User: A methionine sits among the helices at the middle of this site on the speckle-type POZ protein-like target from Araneidae. How does the 68-residue minibinder meet it?
Target sequence: MKSTRTRAKNDVIGSRRSEPIILSDFLPQFYQGRVCKYAARSPVFAAMFKNPMKECRENKVYIVDVYLCILQIMLTYMYTGKMSNLTVFTASELLYVADKYQLQDLKRVCCYFLEDNISLGNVLKILVLGDLHCEDLKSSAIDYICNKCTKFSVLAAREEWETLRKERPELAMDILTSVVISRDEK
Starting binder: MERDLSDVSRRELIELLKEARELVEIAEVLEENDDGDDEEDAEIAEELRDKAFDRLDDRLNSLDDDDD

The two are predicted to dock like this:
Amino acid sequence: MKSTRTRAKNDVIGSRRSEPIILSDFLPQFYQGRVCKYAARSPVFAAMFKNPMKECRENKVYIVDVYLCILQIMLTYMYTGKMSNLTVFTASELLYVADKYQLQDLKRVCCYFLEDNISLGNVLKILVLGDLHCEDLKSSAIDYICNKCTKFSVLAAREEWETLRKERPELAMDILTSVVISRDEK
Amino acid sequence: MERDLSDVSRRELIELLKEARELVEIAEVLEENDDGDDEEDAEIAEELRDKAFDRLDDRLNSLDDDDD
Repeated sequence: MKSTRTRAKNDVIGSRRSEPIILSDFLPQFYQGRVCKYAARSPVFAAMFKNPMKECRENKVYIVDVYLCILQIMLTYMYTGKMSNLTVFTASELLYVADKYQLQDLKRVCCYFLEDNISLGNVLKILVLGDLHCEDLKSSAIDYICNKCTKFSVLAAREEWETLRKERPELAMDILTSVVISRDEK
Repeated sequence: MERDLSDVSRRELIELLKEARELVEIAEVLEENDDGDDEEDAEIAEELRDKAFDRLDDRLNSLDDDDD
């Protein structure tokens, strides 16, 4: 009897940044005539399968930096148009994937969900996601900070604010500009 | 006849914002023009950003406390 190890738990939680994911592992669901469906929804995948490159000849596409469970949700959406109930975590990870593979419909779904679920605890993370991936989401997060937070001091006390100032000073300055303008109008 | 304390606070915040943007820009110039081994310029750039944000954060925090 082969023993299971802690490494197997890491694979279940997600193959993130260390292991490429080969789409042929999902082949029964996607290869036999479903390649056209998800290829049509993603220009990135369409280009990979039209080019007589390594991916086309080996029926393998290497995907890195994505949790396996997120990739499975993405592929299920691409095939069926259906998706399980989103959370802030899964919508955030799916937004990254949808932007990377140019899945505009999935990107819109994730952005709308995140906009509807902004809270004090997640607003800075959502703001960064918006700055990177979705301008409407960025605007919604800034609006939340300016008009729906109770006090700036609560936001400023968060460790994420100090990290933002250090790693993304121009974005932090944009926030402060919006907060100052908002106070001027009150 | 009520004084317009919001105008004074607004002008102060706008001036702090202008100063902060200037300091952040100087910090960026220090980091861009001095590639490689200039640890001192990176430390100065970080200090400038910290000063810019600390002044703004402190003033905004104090306005939250003085909401009377």

Advisor: Two binder helices flank the target's Met173, which belongs to a largely nonpolar strip with Pro169, Leu176 and Val180. Charged target residues, including Arg165, Arg183 and Asp184, line its edges. All structures and binding effects here are computed, and none is an experimental measurement. Each mutant is compared with the reference, the best design so far.

User: What does L17V do in the binder's first helix?

Advisor: Leu17 rests against the target's Thr177. With valine, the design is predicted to bind more weakly, and the starting sequence remains the reference. The mutant has no reliable placement on the target, so its contacts are unknown. A shorter side chain may simply fail to reach.

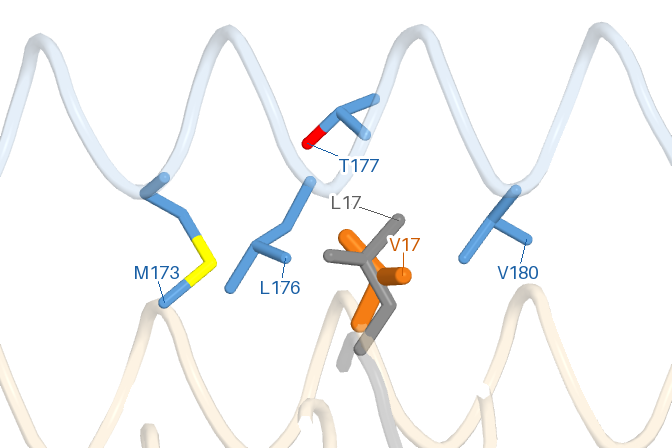
L17V near the target's Met173, Leu176, Thr177 and Val180, with the old side chain gray, the new one orange and target residues blue. Here and below, any dashes link polar atoms that lie close in one sampled model; only those that persist from model to model count as bonds in the text.

User: And L56I, in the second helix?

Advisor: Leu56 lies against the target's Leu176. Predicted binding is essentially unchanged, so the substitution is not kept. Isoleucine holds that contact, while the binder's Leu17 also reaches Leu176 and its Asp67 pairs with the target's Arg183. An equally large nonpolar side chain seems to serve just as well.

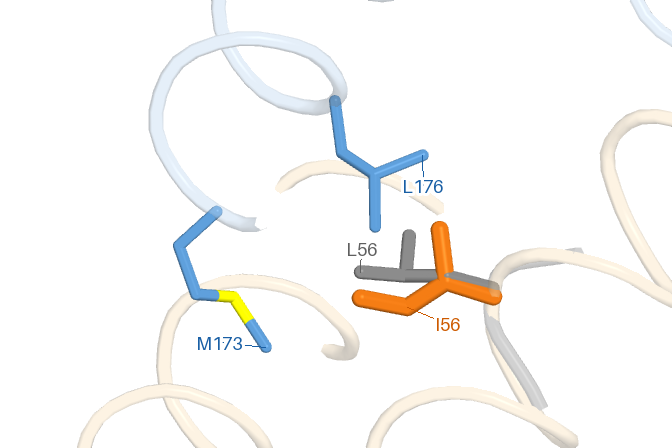
L56I beside the target's Met173 and Leu176.

User: What happens when D54N removes a charge?

Advisor: Asp54, on the second helix, forms a salt bridge with the target's Arg165. The modelled interaction stays about level, and the reference stands. Asparagine hydrogen-bonds to the same arginine, which suggests that a neutral polar partner is enough here.

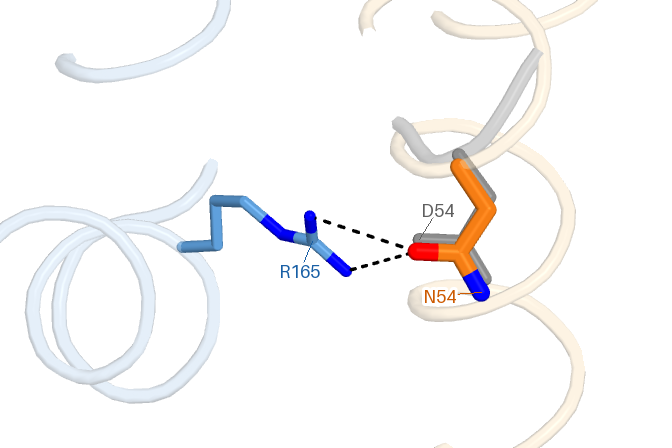
D54N with the target's Arg165.

User: How does V24I fare?

Advisor: Val24, on the first helix, only grazes the target's Pro169 and Met173. Isoleucine is expected to leave affinity much as it is and is not adopted. It does settle against Met173, as does the binder's Leu56, and Leu17 gains the target's Leu176. These extra contacts bring no evident benefit.

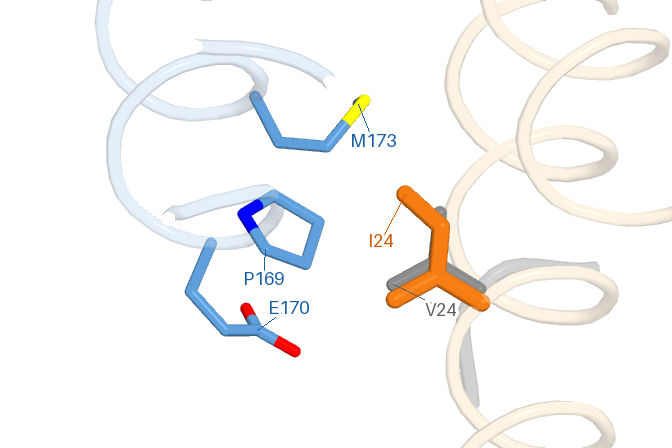
V24I facing the target's Pro169, Glu170 and Met173.

User: What about R10I?

Advisor: Arg10, early in the first helix, leans on the target's Asp184 and forms a salt bridge with it. The modelled interaction gets much stronger, making this mutant the new reference. Ile10 lies against the target's Arg183 and Asp184, while the binder's Leu17 picks up Leu176 and Val24 picks up Met173. An exposed salt bridge often yields little because water competes for both charges. Isoleucine may gain more by covering the carbon portions of those side chains, without bringing a positive charge near Arg183.

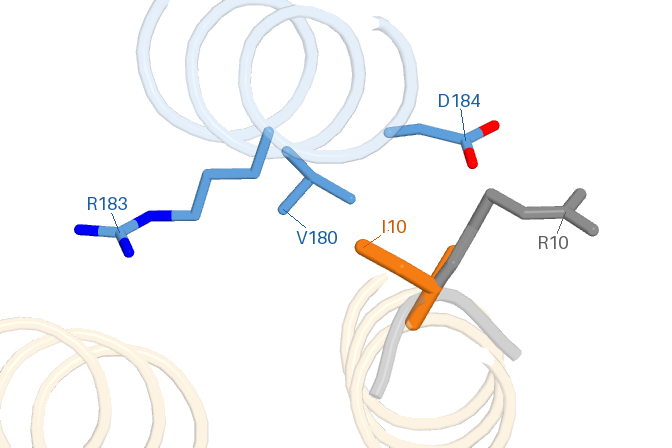
R10I among the target's Val180, Arg183 and Asp184.

User: How does R21A compare with that reference?

Advisor: Arg21, on the first helix, rests on the target's Met173. Alanine makes no appreciable difference to predicted binding, so arginine stays. The small side chain hardly reaches the methionine, implying that this particular contact is dispensable.

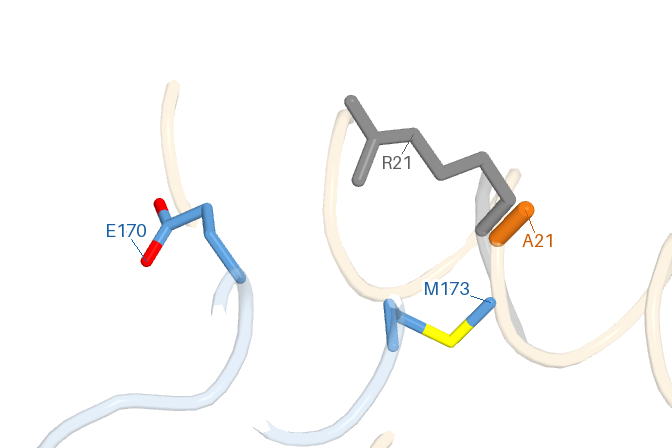
R21A near the target's Glu170 and Met173.

User: What does L60H do?

Advisor: Leu60, on the second helix, nestles among the target's Phe152, Val179 and Arg183. Histidine is predicted to impair binding severely and is discarded. No dependable bound arrangement emerges. A plausible cause is that a flat, polar ring fits poorly into a mostly greasy recess, where its nitrogens may lack partners.

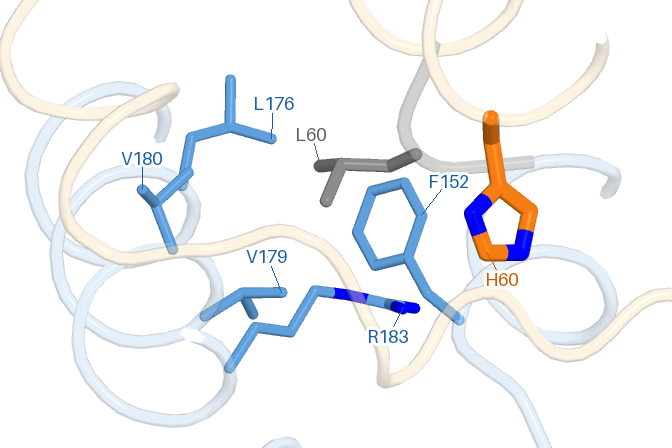
L60H overlaid on the reference complex, with the target's Phe152, Leu176, Val179, Val180 and Arg183.

User: And L56V?

Advisor: The binder's Leu56 still sits against the target's Leu176. Valine is expected to reduce affinity, so leucine is retained. Val56 keeps the contact, but the binder's Val24 loses Pro169 and Met173, while its Arg21 gains a salt bridge to the target's Asp174. Since isoleucine is tolerated, the likely problem is size rather than branching: a smaller residue may let the helices seat differently.

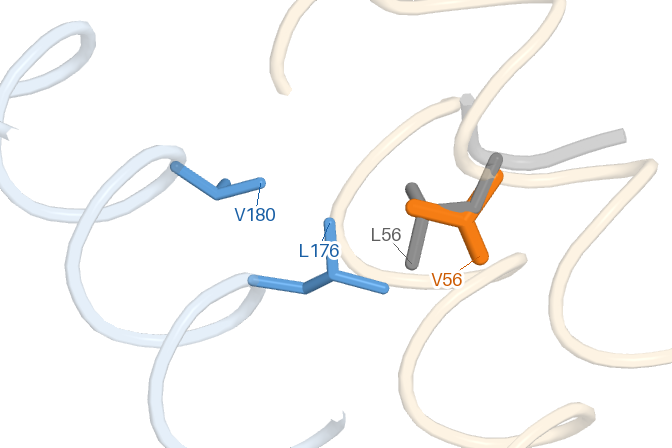
L56V beside the target's Leu176 and Val180.

User: What follows from D64I?

Advisor: Asp64, late in the second helix, touches the target's Lys151, hydrogen-bonds to the backbone of Phe152 and Ser153, and pairs with Arg183. The mutant is predicted to bind far more weakly and is set aside. Its position on the target is uncertain. Isoleucine can neither accept hydrogen bonds with its side chain nor balance a positive charge, so it probably removes a polar anchor.

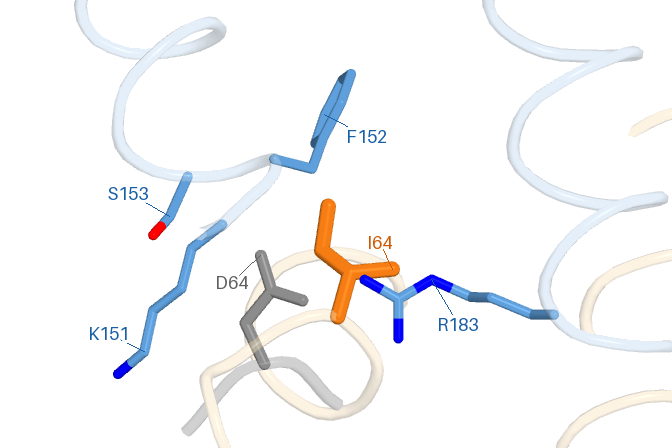
D64I superimposed on the reference complex, with the target's Lys151, Phe152, Ser153 and Arg183.

User: What about D50A?

Advisor: Asp50, on the second helix, makes a backbone hydrogen bond with the target's Arg165. With alanine, the modelled interaction gets weaker, and the reference is unchanged. Ala50 only brushes Arg165, and the binder's Val24 loses Met173. Alanine has the same backbone, so the contacts do not fully explain this. Losing a negative charge near the target's Arg165 and Lys166 may contribute.

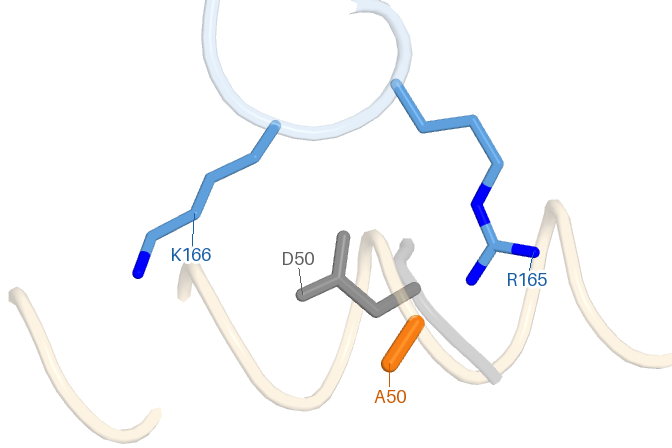
D50A next to the target's Arg165 and Lys166.

User: How does L17I turn out?

Advisor: In the current reference, Leu17 contacts the target's Met173, Leu176, Thr177 and Val180. Isoleucine is expected to reduce affinity sharply, so leucine stays. Ile17 holds only Val180, and the binder's Val24 loses Met173. New salt bridges, from the binder's Arg21 to Asp174 and its Asp50 to Arg165, do not compensate, and Asp50 also nears the like-charged Glu162. Valine and isoleucine both branch right beside the backbone, so this position appears to need leucine's shape, with its bulk farther out.

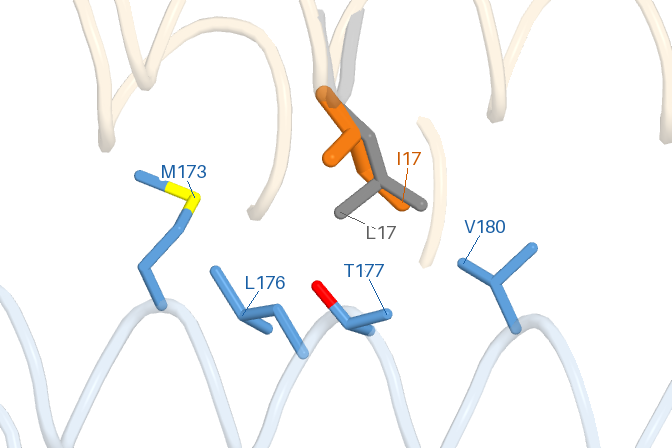
L17I facing the target's Met173, Leu176, Thr177 and Val180.

User: What does I14Y change?

Advisor: Ile14, on the first helix, has no consistent contact with the target. Tyrosine is predicted to improve binding, and the mutant becomes the reference, carrying Ile10 with it. Tyr14 lies against the target's Val180 and Asp184 and hydrogen-bonds to the aspartate. Its long ring probably suits this boundary, covering nonpolar surface while offering a hydroxyl to the charged rim.

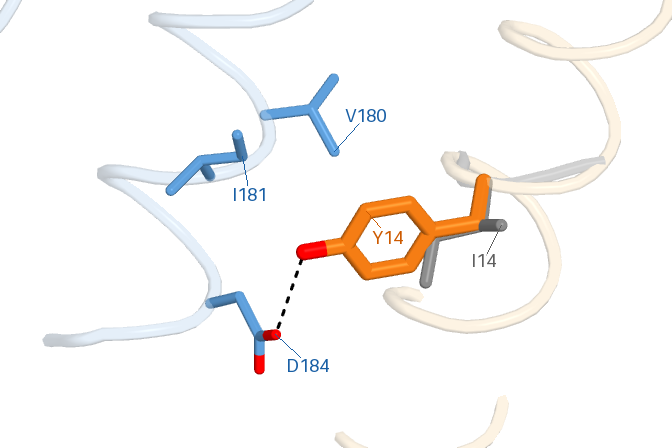
I14Y near the target's Val180, Ile181 and Asp184.

User: And N61D?

Advisor: Asn61, on the second helix, touches the target's Ser153. Predicted affinity hardly moves, and asparagine is kept. Asp61 adds a hydrogen bond to that serine, and the binder's Asp65 pairs with the target's Lys151. However, the binder's Asp64 loses its bond to the Ser153 backbone and Val24 loses Glu170, so gains and losses may cancel.

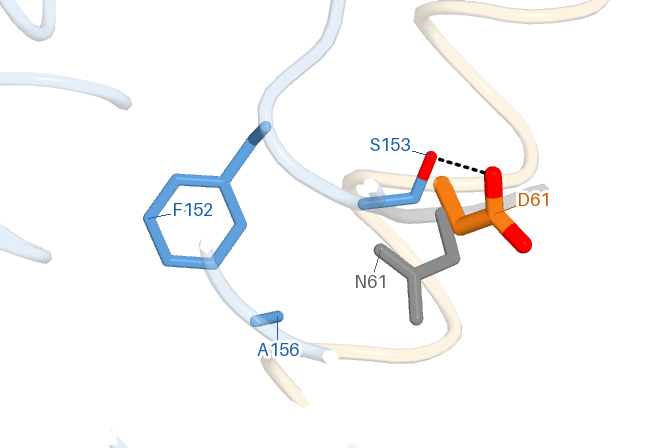
N61D beside the target's Phe152, Ser153 and Ala156.

User: What is the effect of D57V?

Advisor: Asp57, on the second helix, contacts the target's Phe152, hydrogen-bonds to Trp161 and forms a salt bridge with Arg165. The design is predicted to bind about as tightly with valine, and the reference holds. Val57 keeps only Phe152. The binder's Asn61 takes over from Asp64 at the Ser153 backbone, Asp65 pairs with Lys151, and Asp54 is no longer close to the target's like-charged Glu162. These shifts, plus the lower cost of burying valine, may offset the lost polar bonds.

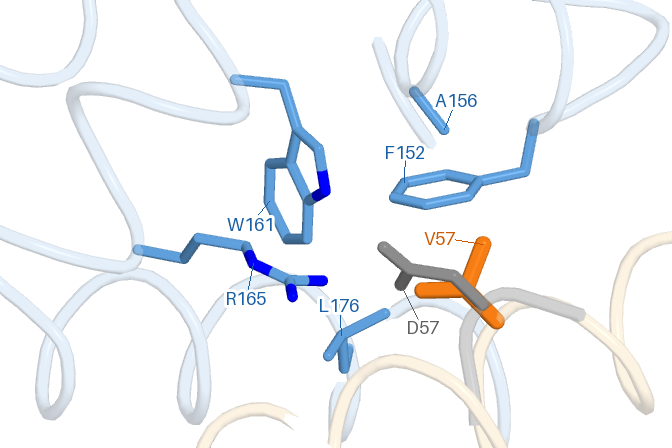
D57V among the target's Phe152, Ala156, Trp161, Arg165 and Leu176.

User: What happens with Y14V?

Advisor: The binder's Tyr14 covers the target's Val180 and Asp184, with a hydrogen bond to the latter. Valine is predicted to impair binding, so tyrosine remains. Val14 scarcely meets Val180 and loses Asp184. Like the original isoleucine, it seems too short, though these mutants do not separate the value of the ring from that of the hydroxyl.

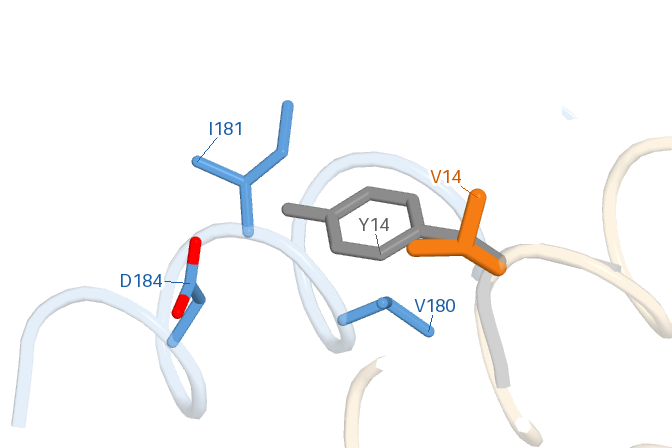
Y14V near the target's Val180, Ile181 and Asp184.

User: And F53Y?

Advisor: Phe53, on the second helix, sits among the target's Arg165, Pro169, Ala172, Met173 and Leu176. The modelled interaction weakens with tyrosine, which is not carried forward. Tyr53 hydrogen-bonds to the backbone of Pro169 and Met173 but no longer packs against Pro169 or Ala172, and the binder's Ala20 and Val24 both lose Met173. The hydroxyl probably displaces the ring in a snug pocket, costing more than its bonds return.

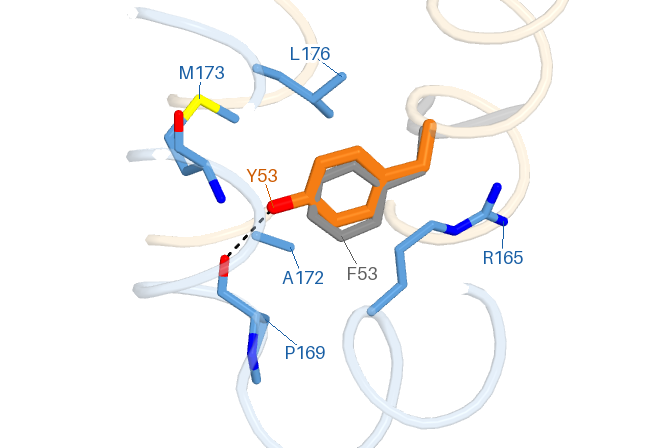
F53Y with the target's Arg165, Pro169, Ala172, Met173 and Leu176.

User: Which design comes out best overall?

Advisor: The one combining R10I and I14Y. Its interface is confidently modelled, and it is predicted to bind much more tightly than the starting design.
Final binder: MERDLSDVSIRELYELLKEARELVEIAEVLEENDDGDDEEDAEIAEELRDKAFDRLDDRLNSLDDDDD

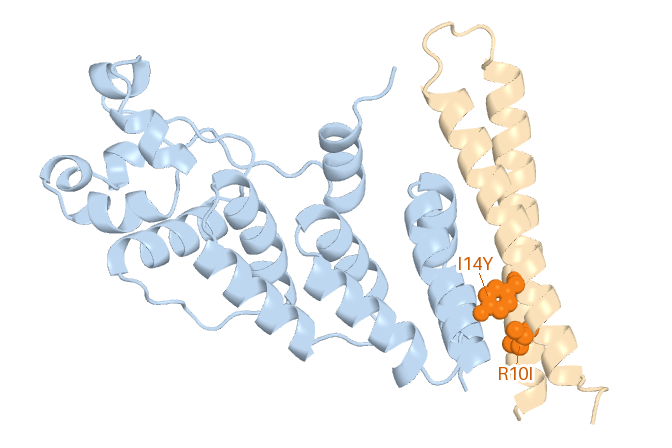
The whole final complex, with the target pale blue, the binder pale orange and the side chains that differ from the start as orange spheres.

User: What does this target want from a binder?

Advisor: The predictions favor a closely fitted nonpolar core. On the binder, that means leucine at 17 against the target's Leu176, Thr177 and Val180, phenylalanine at 53 beside Pro169 and Met173, leucine or isoleucine at 56, and leucine at 60 against Phe152 and Val179. Near the target's Asp184, they favor isoleucine over arginine at 10 and the reach of tyrosine at 14. Aspartate is preferred at 64, where it meets the target's backbone and Arg183, and at 50 near Arg165.

Binder positions 21, 24, 54, 57 and 61 tolerate the substitutions tried, so an added or lost contact alone is a poor guide. The predictions argue against branching beside the backbone at 17, small side chains at 14 or 56, polar groups at 53 or 60, and nonpolar replacements for Asp50 or Asp64.